Target, the BTB domain of mouse zinc finger and BTB domain-containing protein 44: CDITIRVQDKIFRAHKVVLAACSDFFRTKLVGQTEDENKNVLDLHHVTVTGFIPLLEYAYTATLSINT

Starting minibinder: SMAVKKIEILFIKMINILRNYVKKGYSKKSISMMALLITSMMSNKVKKVLKKNSKSTRKKILKVHKKSLLKIKKILKKIN

The predicted pose of the binder on its target:
Amino acid sequence: CDITIRVQDKIFRAHKVVLAACSDFFRTKLVGQTEDENKNVLDLHHVTVTGFIPLLEYAYTATLSINT
Amino acid sequence: SMAVKKIEILFIKMINILRNYVKKGYSKKSISMMALLITSMMSNKVKKVLKKNSKSTRKKILKVHKKSLLKIKKILKKIN
Repeated sequence: CDITIRVQDKIFRAHKVVLAACSDFFRTKLVGQTEDENKNVLDLHHVTVTGFIPLLEYAYTATLSINT
Repeated sequence: SMAVKKIEILFIKMINILRNYVKKGYSKKSISMMALLITSMMSNKVKKVLKKNSKSTRKKILKVHKKSLLKIKKILKKIN
């Protein structure tokens, strides 16, 4: 994992490439970050954990469903 | 077609997350932010599915996408 996402004081660790592959919102937010900003932390304001979890699951299912 | 039905089901699930936000009384900012995420994911999914489907199936998928965006727009207008 190369990104930490904070939602309602909960922490989710994820992969930038997975989130960017399924969402222009994440692609825009994550591509502009550099190593000298060294945050790799995204505060996802105004979103609830219960709303975020199914979207995160979708992102990983959609990106990784091309298994052999 | 199966592709059209699968994307329709997926988008209904996404819209229902947003409807649950409204039902629970979450703030305008929360509903707007969730709608932004959902819309972004819907658009990306449509792009991927269009590449894999025939011209007539693409038309049906785009219609489902447009209908889904209108539902989200109505939800956002209701909460002001």

All structures and binding outcomes here are computed predictions, not experimental measurements.

## Trial 1: K29S+S30K

Problem: Binder Lys29 and Ser30 rest against target His46, and Ser30 hydrogen-bonds to its backbone. What happens when K29S+S30K swaps them?

Solution: The swap is predicted to diminish binding sharply, so the starting design stays. No reliable pose emerges, but lysine may be too long for the serine's place.

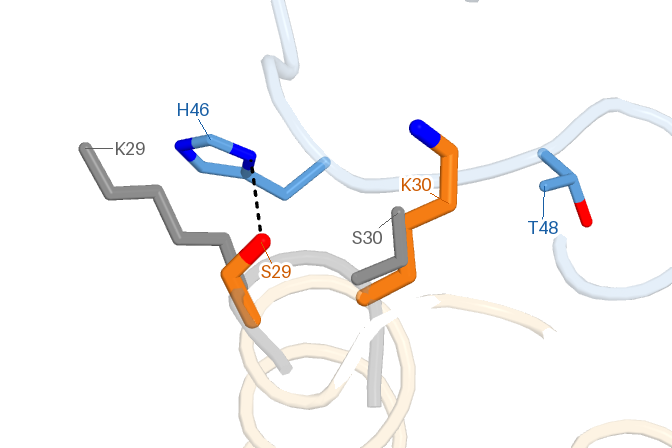
K29S+S30K near target His46 and Thr48, with old side chains gray, new ones orange and target residues blue. The close-ups each come from a single predicted structure, whose polar contacts are dashed; the discussion ignores those that don't recur across predictions.

## Trial 2: L10P+L37F

Problem: Binder Leu10 touches target Tyr58, while Leu37 meets target Phe25, Phe26 and Leu55. How does L10P+L37F fare?

Solution: It is predicted to be very harmful. The binder cannot be placed confidently; proline may disrupt helix 1, or phenylalanine may crowd the interface.

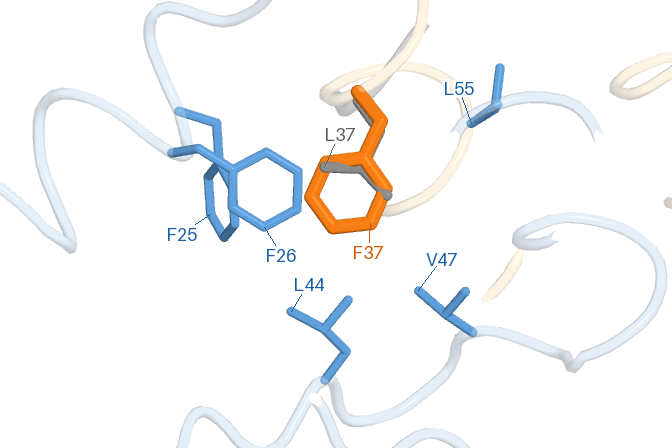
L37F among target Phe25, Phe26 and Leu55.

## Trial 3: Y21L+K47H

Problem: Binder Tyr21 hydrogen-bonds to target Thr48 and covers Gly51, while binder Lys47 grazes target Asp24. What does Y21L+K47H do?

Solution: The modelled interface deteriorates, and the pose becomes uncertain. Leucine's lack of a hydrogen-bonding hydroxyl is one plausible cause.

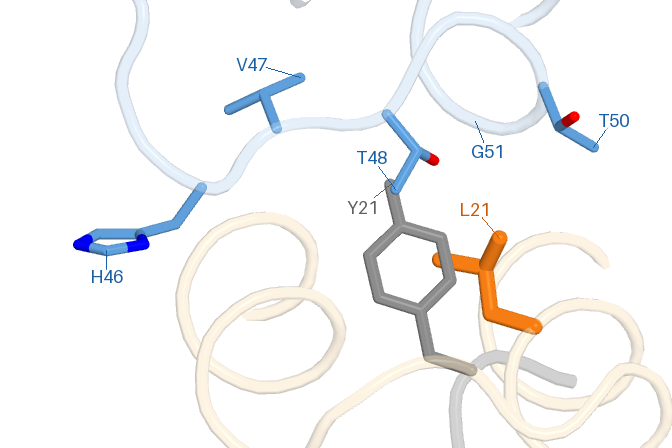
Y21L beside target Thr48 and Gly51.

## Trial 4: M34W+L37M

Problem: Binder Met34 lies over target Gly51 and Leu55, and binder Leu37 against Phe25, Phe26 and Leu55. What follows from M34W+L37M?

Solution: The pair is predicted to destabilize the complex greatly. No dependable pose results, perhaps because tryptophan is too bulky for the close approach to Gly51.

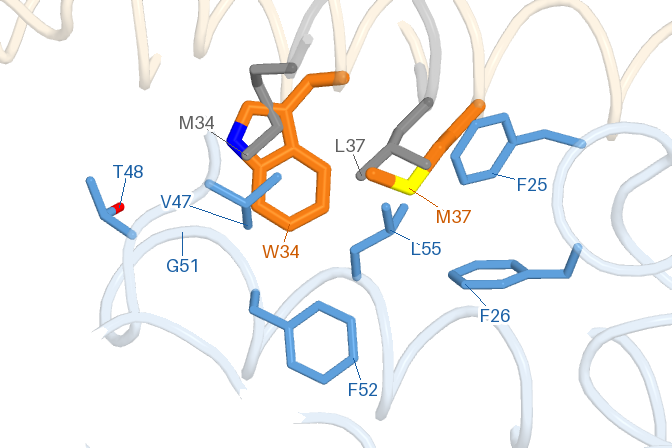
M34W+L37M near target Phe25, Gly51 and Leu55.

## Trial 5: L10I+Y21L+I38Q

Problem: Binder Leu10, Tyr21 and Ile38 contact target Tyr58, Thr48 and Leu55, respectively. What comes of L10I+Y21L+I38Q?

Solution: Predicted binding diminishes steeply, with no trustworthy pose. Losing the tyrosine hydroxyl and putting polar glutamine beside a leucine could both contribute.

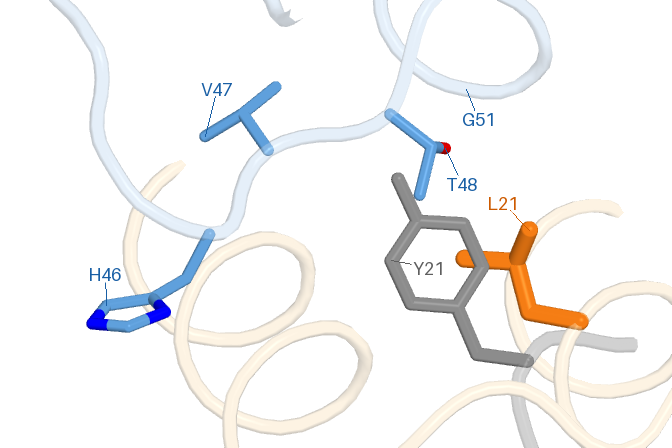
Y21L near target Val47, Thr48 and Gly51.

## Trial 6: M14L+M34L

Problem: Binder Met14 touches target Tyr58, and Met34 touches target Gly51 and Leu55. What is the effect of M14L+M34L?

Solution: It is predicted to be harmful. The pose is unresolved, though branched leucine may fit less readily than flexible methionine.

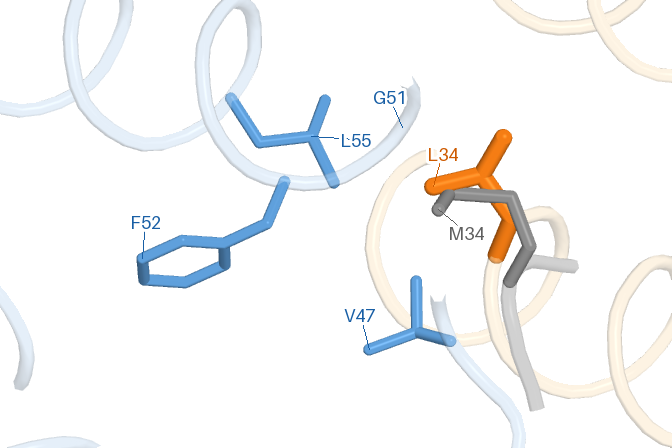
M34L beside target Gly51 and Leu55.

## Trial 7: M34I+K45M

Problem: Binder Met34 covers target Gly51 and Leu55, while Lys45 only brushes target Tyr58. How does M34I+K45M compare?

Solution: The modelled interface deteriorates, leaving the starting design in place. Ile34 keeps both partners and Met45 settles against target Tyr58 and Ala62, but binder Asn44 loses its hydrogen bond to the target's Ala21 backbone. These mixed changes do not clearly explain the result.

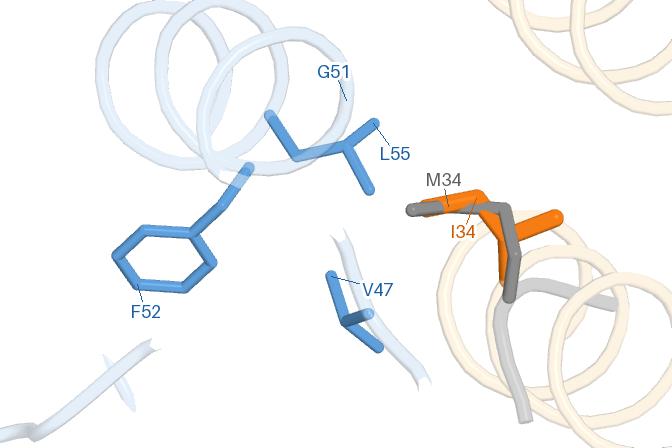
M34I near target Val47, Gly51 and Leu55.

## Trial 8: K28P+S40D

Problem: Binder Lys28 has no lasting target contact, while Ser40 hydrogen-bonds to target Ser23 and the backbone of Asp24 and Phe25. What does K28P+S40D bring?

Solution: It is predicted to boost binding and becomes the best design so far. Asp40 keeps those bonds and adds packing against Ser23 and Asp24. Its carboxylate may suit the backbone amides at the start of this target helix, despite Asp24's like charge. Pro28, near the start of binder helix 2, could also contribute.

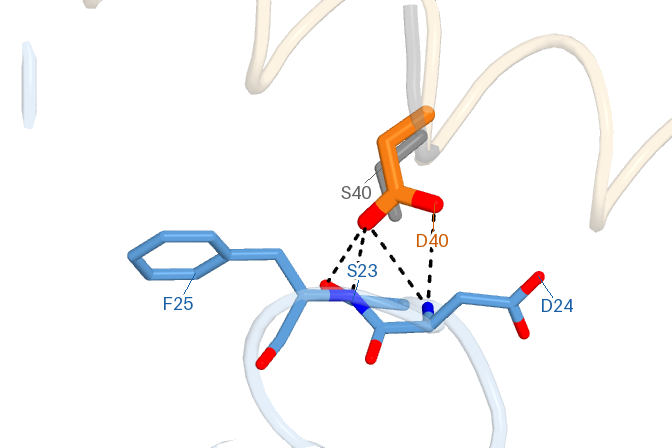
S40D beside target Ser23, Asp24 and Phe25.

## Trial 9: N44T+I79V

Problem: Binder Asn44 touches target Cys22, while Ile79 in helix 3 makes no regular contact. Where does N44T+I79V lead?

Solution: The modelled interface improves, and both mutations are carried forward. Thr44 still touches Cys22, and binder Lys47 gains a salt bridge to target Asp24. That pairing may explain the gain, though neither mutation is tested alone.

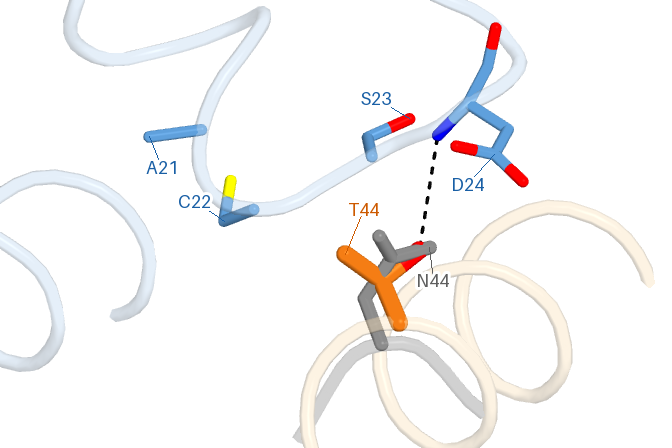
N44T near target Cys22 and Asp24.

## Trial 10: L10W+M41V

Problem: Binder Leu10 meets target Tyr58, and Met41 spans target Cys22, Ser23, Leu55 and Tyr58. What happens with L10W+M41V?

Solution: The pair is predicted to destabilize the complex severely. Both new residues touch only Tyr58, suggesting that valine is too short to bridge this surface; tryptophan's bulk may matter too.

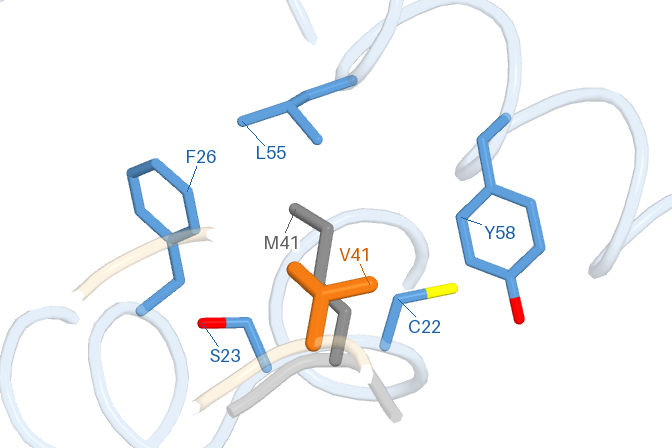
M41V among target Cys22, Ser23, Leu55 and Tyr58.

## Trial 11: Y21F+M33T

Problem: Binder Tyr21 hydrogen-bonds to target Thr48, and Met33 lies against target Phe25, His46 and Val47. How does Y21F+M33T turn out?

Solution: It is predicted to be very harmful. Phe21 preserves the packing without the hydrogen bonds, and Thr33 reaches only His46. Either loss could be responsible.

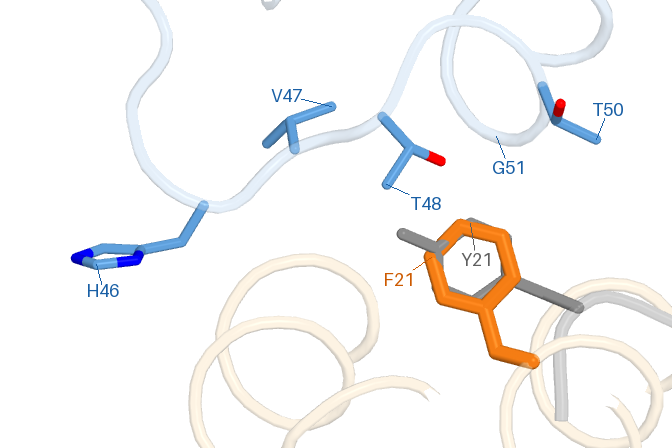
Y21F beside target Thr48 and Gly51.

## Trial 12: M33T+M34T

Problem: Binder Met33 and Met34 together cover target Phe25, His46, Val47, Gly51 and Leu55. What does M33T+M34T change?

Solution: The modelled interface deteriorates markedly. Thr33 retains only His46, and Thr34 merely skims His46 and Val47. Short, polar side chains probably leave this largely hydrophobic patch poorly filled.

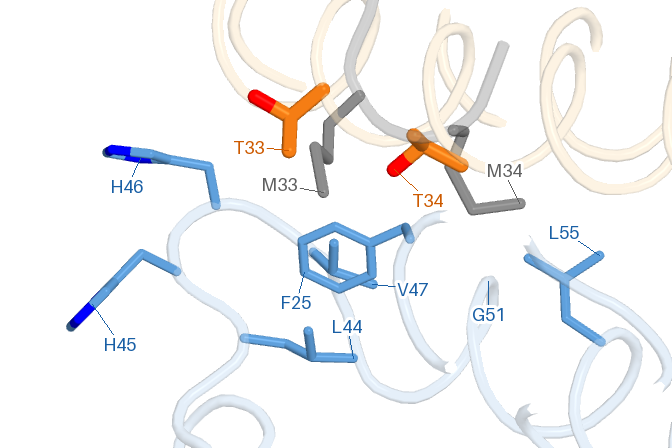
M33T+M34T near target Phe25, His46, Val47 and Leu55.

## Trial 13: L37V+T44G

Problem: Binder Leu37 sits against target Phe25 and Leu55, and Thr44 against target Cys22. What results from L37V+T44G?

Solution: Binding is predicted to diminish greatly, and no convincing pose appears. Valine's shorter reach or glycine's tendency to loosen helices could account for it.

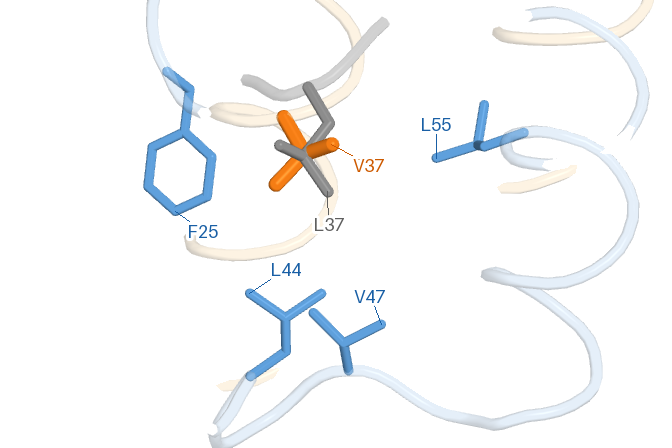
L37V near target Phe25 and Leu55.

## Trial 14: M41L+T44H

Problem: Binder Met41 contacts target Cys22, Ser23, Leu55 and Tyr58, sharing Cys22 with binder Thr44. How does M41L+T44H perform?

Solution: It is predicted to destabilize the complex strongly. Leu41 loses Ser23, while His44 spreads onto target Ser23 and Asp24. Farther away, binder Tyr26 loses a hydrogen bond to target Thr50. The contacts offer no clear reason for so large an effect.

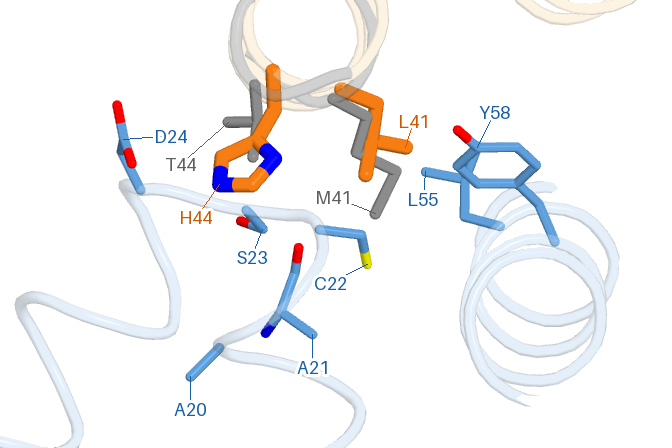
M41L+T44H near target Cys22, Ser23, Asp24 and Tyr58.

## Trial 15: Y26Q+I38A+S43A

Problem: In the binder's loop, Tyr26 touches target Thr48 and hydrogen-bonds to Thr50. Binder Ile38 currently meets target Leu55, and binder Ser43 has no persistent partner. What does Y26Q+I38A+S43A do?

Solution: It is predicted to be helpful and becomes the best design so far. Gln26 hardly reaches the threonines, and neither alanine holds a contact. Yet binder Leu10, Met14 and Met34 gain target Ala62, Leu55 and Val47, respectively. Small, helix-favoring alanines may let the binder seat better, though no single mutation can be credited.

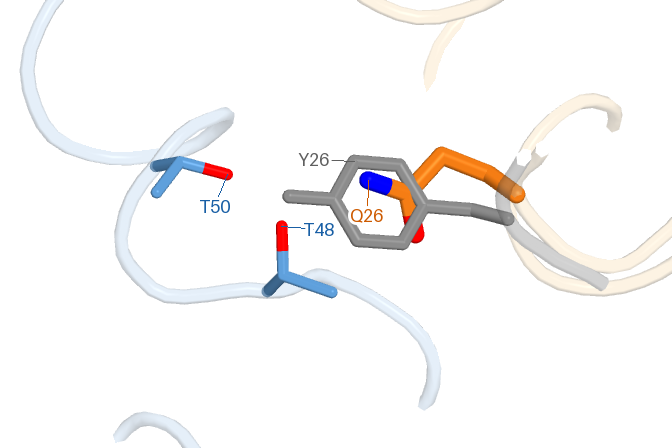
Y26Q beside target Thr48 and Thr50.

## Trial 16: M14I+M42Y

Problem: Binder Met14 rests on target Leu55 and Tyr58, while binder Met42 just grazes Tyr58. What follows from M14I+M42Y?

Solution: The modelled interface deteriorates substantially. Ile14 loses Leu55, Tyr42 adds no firm contact, and binder Tyr21 loses a hydrogen bond to target Thr48. Branching at position 14 may shift helix 1.

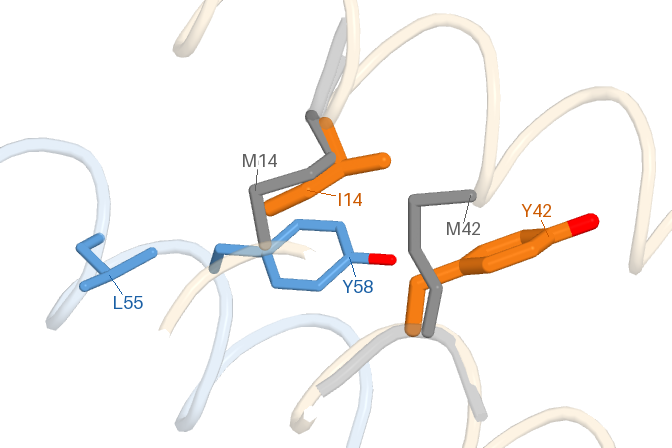
M14I+M42Y near target Leu55 and Tyr58.

## Trial 17: L10V+K29S+L37I

Problem: Binder Leu10 touches target Tyr58 and Ala62, Lys29 meets target His46, and Leu37 meets target Phe25 and Leu55. How does L10V+K29S+L37I fare?

Solution: It is predicted to diminish binding and is not kept. Ile37 holds both partners, but Val10 loses Ala62 and Ser29 scarcely reaches His46, so the shortened side chains are plausible causes.

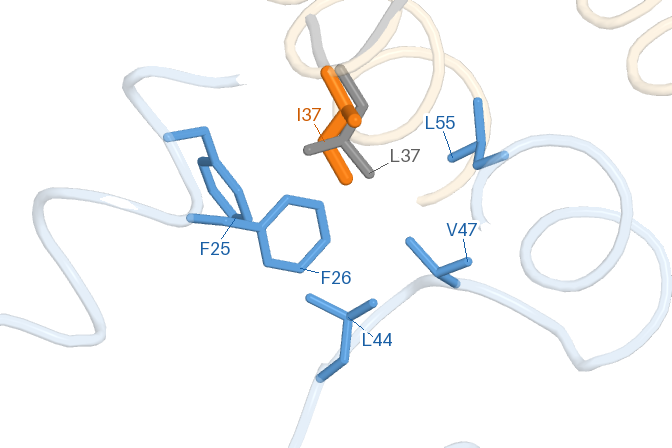
L37I near target Phe25 and Leu55.

## The final design

The overall best comes from trial 15 and carries Y26Q+K28P+I38A+S40D+S43A+N44T+I79V. Together, these mutations are predicted to boost binding greatly over the starting design.

Final sequence: SMAVKKIEILFIKMINILRNYVKKGQSPKSISMMALLATDMMATKVKKVLKKNSKSTRKKILKVHKKSLLKIKKILKKVN

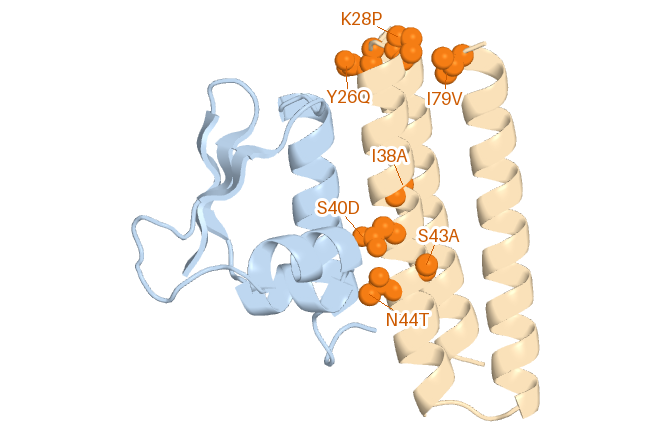
The final complex, with the target pale blue, the binder pale orange and side chains that differ from the start as orange spheres.

## What this target wants

The predictions favor long hydrophobic side chains on two binder helices. Leu10, Met14 and Ile17 cover the target's Pro54, Leu55, Tyr58 and Ala62, while binder Met33, Met34, Leu37 and Met41 fill the surface around target Phe25, Val47, Leu55 and Tyr58.

They also favor polar anchors at both ends. At one, binder Tyr21 and Ser30 offer hydroxyls to target Thr48 and the His46 backbone. At the other, binder Asp40 and Thr44 engage target Cys22 through Phe25, and binder Lys47 pairs with target Asp24. Alanine is accommodated at binder positions 38 and 43.

The predictions disfavor shortening, branching or greatly enlarging the interface methionines, replacing Leu10 or Leu37, removing Tyr21's hydroxyl, and placing proline or glycine mid-helix. Because every trial combines mutations, these preferences for individual positions remain inferences.